User: An exposed tyrosine sits on a helix in this site of a TetR family transcriptional regulator, and a helical minibinder is modelled against it.

The target is MEMQKQDRRIRKTQKLLKESLLELMVKKDFKNISVKDITELADLNRGTFYLHYADTYSLLQEMESEVLSDFQDMVSNCRYAFKKDSLLPVVIPIIQYIEENKKICKILFENSSSNDFVNRFHMLVLKNGTAIIKEQYPDAKEVTMNYFLEFITYGLTGVLKQWVDTDMQQPKEEVAEFVDKVVMGTAKKLLAV

The starting binder is SIVEALKEYKEFLLKKAHFLQDIADDLAEYSDDDDLVDDFNAFLDDHWDYYEAVVHAYYDAKQ

Modelled complex:
């Protein structure tokens, strides 16, 4: 159908622009990347870029939002499989996504000055972690729950950032097990009545 | 504020750039004067460069 073909062409063009920006960001700081740099690499004219994005910041912002949306979708899909004594069904898909998308995740965790990706990731973890842990420990004191969630959210964000910043030297399984043990072990100790 | 002024100016330049791009597309399709087409495309390219400079000024002021 004409609408499906037009949508596919739009997605193909946007994908090409995103891939081109990503390749350029490996080589130079985002602030030094022009639309001309992106379109020359993509073999497109500048007018084509501006049909899709107002500027390079808008393109990067959409790429960041897509990664965060992918994280949210994974959490939503895995929540049904959640077990009382383990976060691994949720944590493993997220960590595997980061490993499989190393190039973009490394850039986004390392350089978020314009759109604050790390803060948006932190807020996503806090929101979803709150929902999951409150279901597990509905009788926990609210002040203890709030301190626990902030502590674990900052800690989890820091662990993932460090793993990405050190080029993922530790196997993903070790990182996932660490996260699961710390979160579930601490929750049991502090939140069980 | 200067941030609001830069935002309005950026949006104005973007609208103008799209209008100029439409003219460039029409010239490429209907004109047989290659020098005119090339000169207008160079003019449009300069406009996009200027717009991008204003975009950077806006985001620098926003910080």

How do they meet?

Advisor: Every structure and outcome here is a prediction, with no binding measurements behind it. That tyrosine, target Y50, touches H18 on the binder's first helix and W48 and Y51 on its second. The second helix also brings acidic side chains to target R46 and lies against target Y57.

User: Binder K10 grazes target D55, and binder Y59 rests on target Y57. True or false: K10S with Y59L would outperform the starting design.

Advisor: False, they are predicted to tie, so the start remains the running best. Neither new residue makes a steady contact, and the pose shifts. Binder H18 gains target G47 and L51, perhaps offsetting losses at A54 and elsewhere.

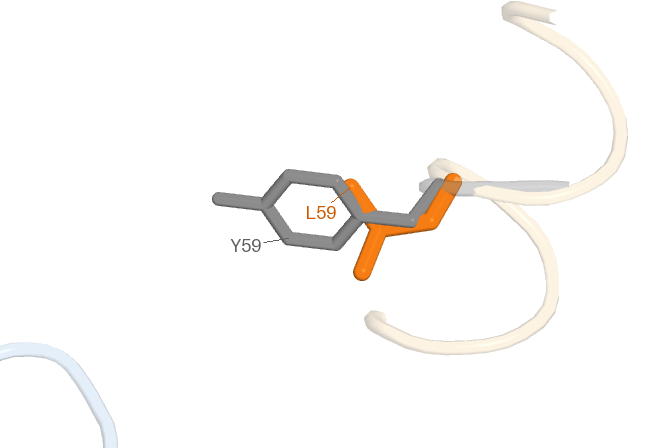
Y59L, with the old binder laid onto the new pose, old side chain gray and new orange; target residues, otherwise blue, are too distant to draw. The close-ups each come from a single predicted structure, whose polar contacts are dashed; only those that persist from model to model count as bonds in the text.

User: Binder Y51 touches target Y50 and hydrogen-bonds to the A54 backbone. Binder E52 touches target S34 and V35, bonds to the V35 backbone and pairs with R46. Does Y51R with E52W reduce binding?

Advisor: Yes, predicted binding falls sharply, and no reliable pose emerges. Tryptophan may be too bulky for the glutamate's place, though this variant cannot separate the mutations.

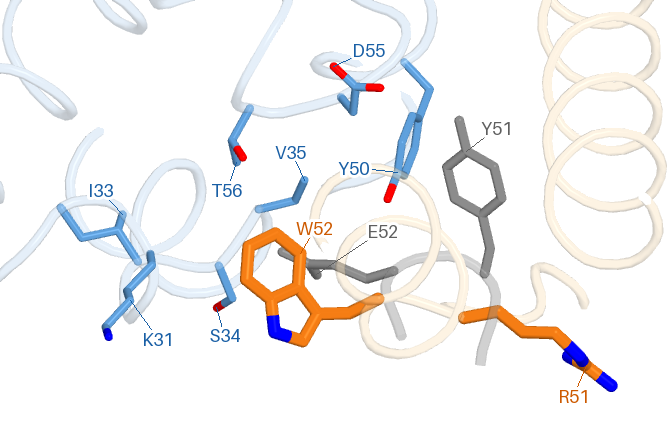
E52W and Y51R near target S34, V35, Y50 and D55.

User: Binder H18 lies against target Y50, and E52 against S34, V35 and R46. Does H18R with E52Q bind more or less avidly?

Advisor: Less avidly, in the model. R18 bonds to the target Y50 backbone, but Q52 only brushes S34, V35 and Y50. Losing glutamate's charge and backbone bond is a plausible cause.

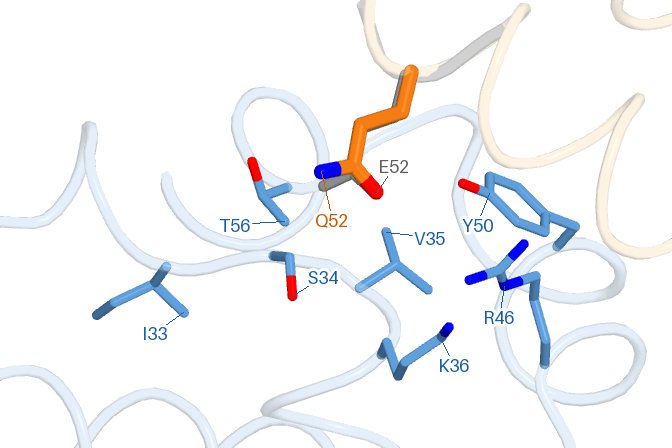
E52Q near target S34, V35, R46 and Y50.

User: Take Y51R alone, replacing the ring that touches target Y50 and bonds to A54. True or false: it would outperform the running best.

Advisor: True, it is predicted to, and it becomes the running best. R51 keeps the A54 backbone bond and loses the Y50 packing, so the contacts don't explain the gain. The result does implicate E52W in the earlier collapse.

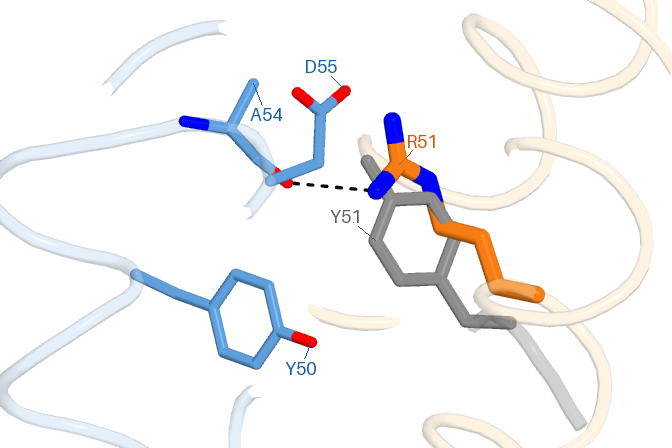
Y51R beside target Y50, A54 and D55.

User: Binder L14 rests on target A54, and binder D49 forms a salt bridge with target R46. Does L14A with D49N reduce binding?

Advisor: Yes, heavily, by prediction, leaving no trustworthy pose. Alanine shortens a nonpolar contact and asparagine removes a charge; either could be responsible.

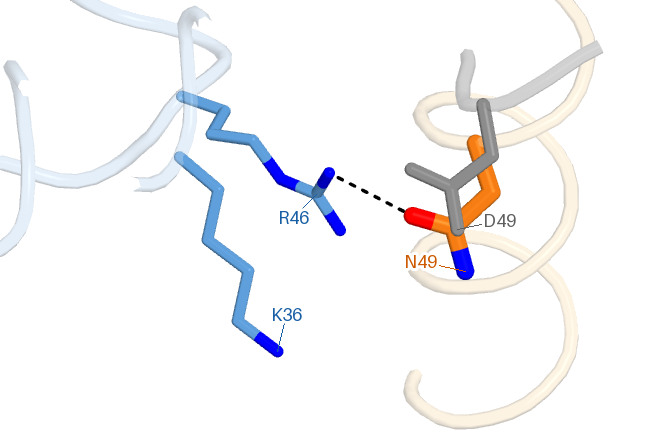
D49N near target K36 and R46.

User: Binder H56 touches target K31 and Y57, hydrogen-bonding to the latter, while binder D60 pairs with K31. Does H56Y with D60Y bind more or less avidly?

Advisor: Far less avidly, the model suggests, and the placement is uncertain. Two large rings may crowd this spot, and neither can form the salt bridge.

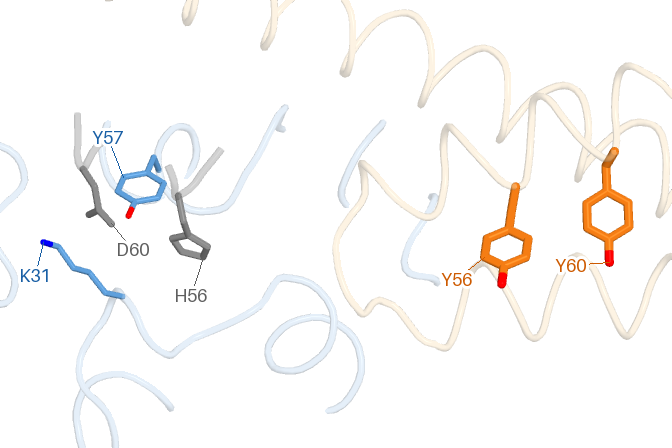
H56Y and D60Y near target K31 and Y57, with the variant laid onto the earlier design's pose.

User: Binder R51 bonds to the target A54 backbone. True or false: R51P would outperform the running best.

Advisor: False, it is expected to underperform badly, with no dependable pose. Proline cannot donate that hydrogen bond and probably distorts the second helix.

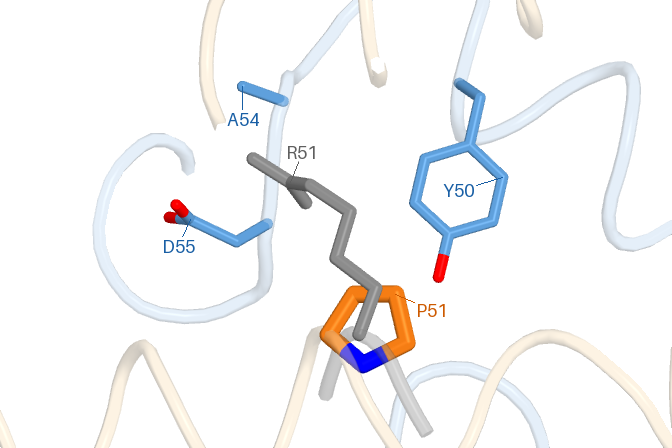
R51P beside target Y50, A54 and D55.

User: Binder H18 still touches target Y50, and E52 still reaches S34, V35 and R46. Does H18R with E52D reduce binding?

Advisor: Yes, the predicted loss is large. R18 again bonds to the target Y50 backbone, and binder Q21 gains G47, but D52 holds no steady contact. Aspartate keeps the charge while being one carbon shorter, so reach probably matters.

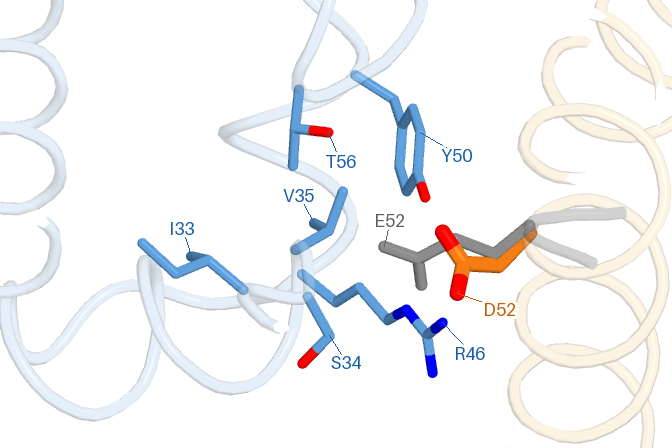
E52D near target S34, V35, R46 and Y50.

User: Binder K16 has no steady target contact, and W48 lies against target R46 and Y50. Does K16L with W48Y bind more or less avidly?

Advisor: More avidly, as computed, making this the running best. Y48 keeps both contacts, while L16 stays off the target. Binder L14 gains Y50, Q21 gains G47, and D45 picks up a salt bridge to R46 as E52 loses its own. The smaller ring may let the helices settle closer, or leucine may stabilize the fold.

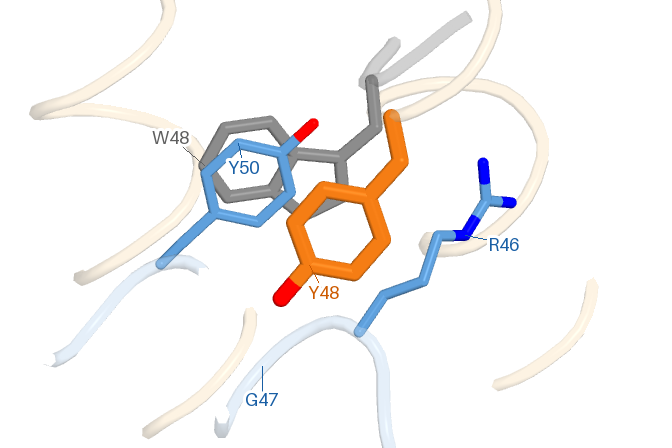
W48Y beside target R46, G47 and Y50.

User: Binder R51 retains its bond to target A54. True or false: R51Q would outperform the running best.

Advisor: False, the prediction is a tie, and R51 stays. Q51 touches target Y50 instead; binder Y48 gains a bond to the G47 backbone, while H56 loses its bond to Y57. Neither positive charge here nor the A54 bond seems essential.

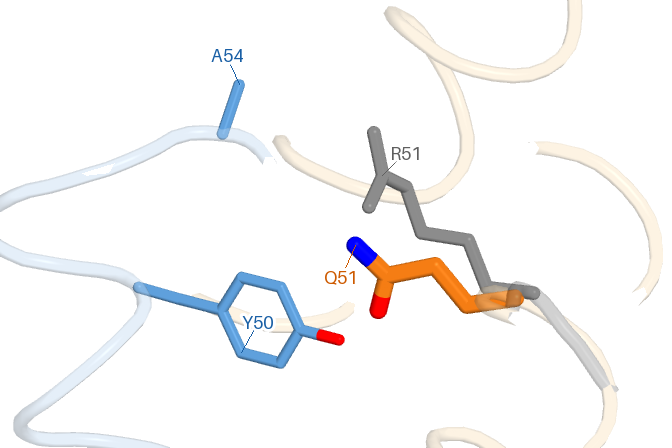
R51Q beside target Y50 and A54.

User: Binder Q63, at the chain's end, just brushes target K31. Does Q63M reduce binding?

Advisor: No, predicted binding holds, and the running best is unchanged. M63 only grazes target K31 and S114, probably too peripheral a contact to matter.

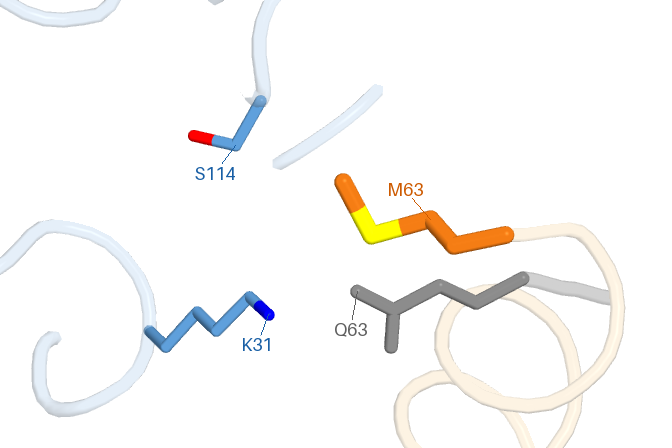
Q63M near target K31 and S114.

User: Binder Y48 leans on target R46 and Y50, and E52 on S34 and V35. Does Y48E with E52S bind more or less avidly?

Advisor: Much less avidly, by prediction, with no convincing pose. Glutamate lacks a flat ring to lay against those residues, and serine is probably too short to reach the V35 backbone.

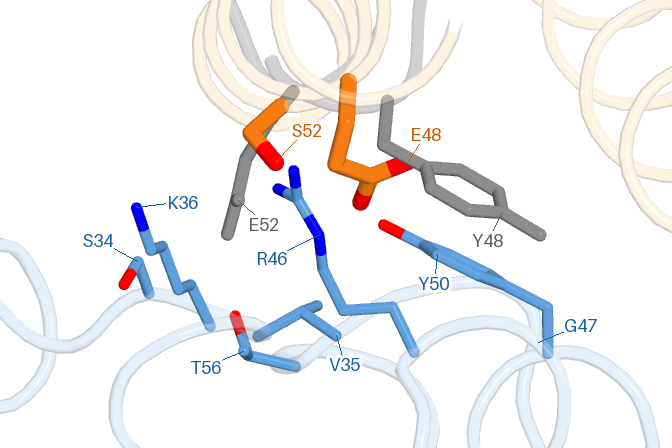
Y48E and E52S near target V35, R46 and Y50, with the variant laid onto the earlier design's pose.

User: Binder L14 touches target Y50 and A54, and Y59 touches Y57. True or false: L14R with Y59F would outperform the running best.

Advisor: False, it is predicted to do far worse. F59 keeps target Y57, while R14 keeps A54 but loses Y50. A charge may suit leucine's nonpolar patch poorly, though the missing hydroxyl at 59 could contribute.

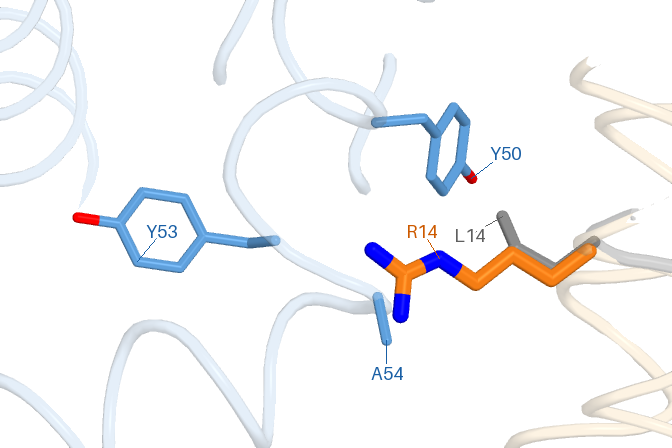
L14R near target Y50, Y53 and A54.

User: Binder A17 makes no steady contact, and Q21 touches target G47. Does A17T with Q21M reduce binding?

Advisor: No, it increases predicted binding and becomes the running best. T17 meets target Y50, and M21 spans G47, Y50 and L51. Together they likely cover this nonpolar surface better, although binder L14 loses Y50 and D45 loses a backbone hydrogen bond with R46.

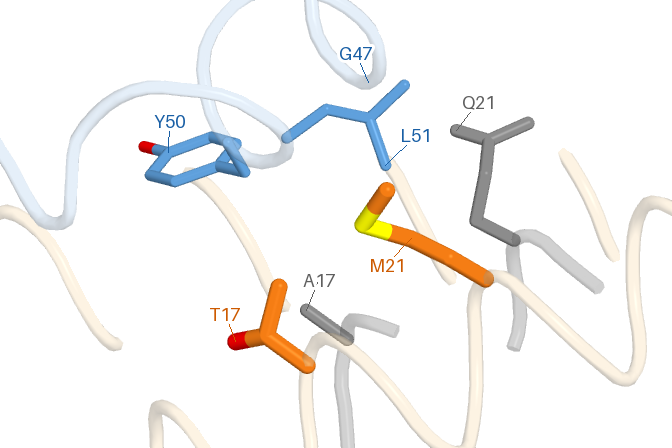
Q21M and A17T against target G47, Y50 and L51.

User: Binder L14 rests on target A54, and E52 touches S34 and bonds to the V35 backbone. Does L14T with E52T bind more or less avidly?

Advisor: Far less avidly in the model, which finds no credible pose. Threonine is shorter than both residues and less comfortable in helices, so either mutation could hurt.

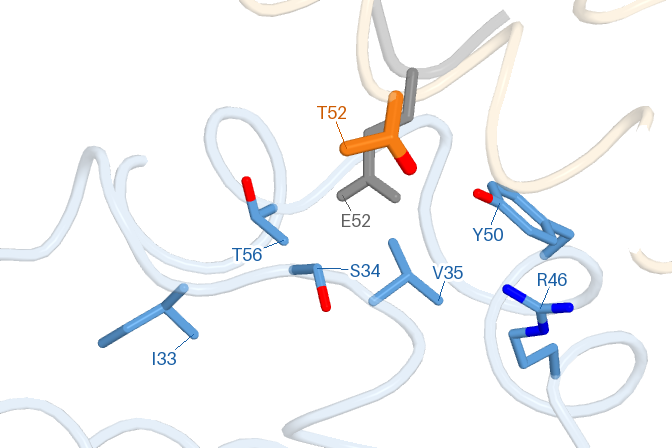
E52T near target S34, V35, R46 and Y50.

User: Which design leads overall?

Advisor: The one carrying K16L, A17T, Q21M, W48Y and Y51R. It is predicted to bind far better than the start, with a confidently modelled interface.

Its sequence is SIVEALKEYKEFLLKLTHFLMDIADDLAEYSDDDDLVDDFNAFLDDHYDYREAVVHAYYDAKQ

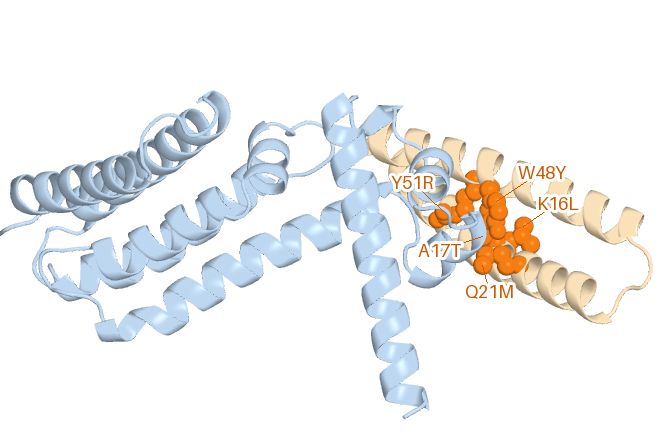
The final complex, with the target pale blue, the binder pale orange and side chains that differ from the start as orange spheres.

User: What does this target want from a binder?

Advisor: The predictions favor surrounding target Y50 with binder T17, H18, a flexible nonpolar M21 and an aromatic Y48. They favor leucine at binder 14 against target A54, acidic D49 facing R46, and glutamate at 52, long enough to reach the V35 backbone. Binder V55, H56 and Y59 cover target Y57, and position 51 accepts a long polar arginine or glutamine.

They disfavor proline at 51 and paired tyrosines at 56 and 60. Every variant replacing binder L14 or E52 also fares worse, though each includes a second mutation, so keeping those residues is a well-supported inference rather than an isolated effect.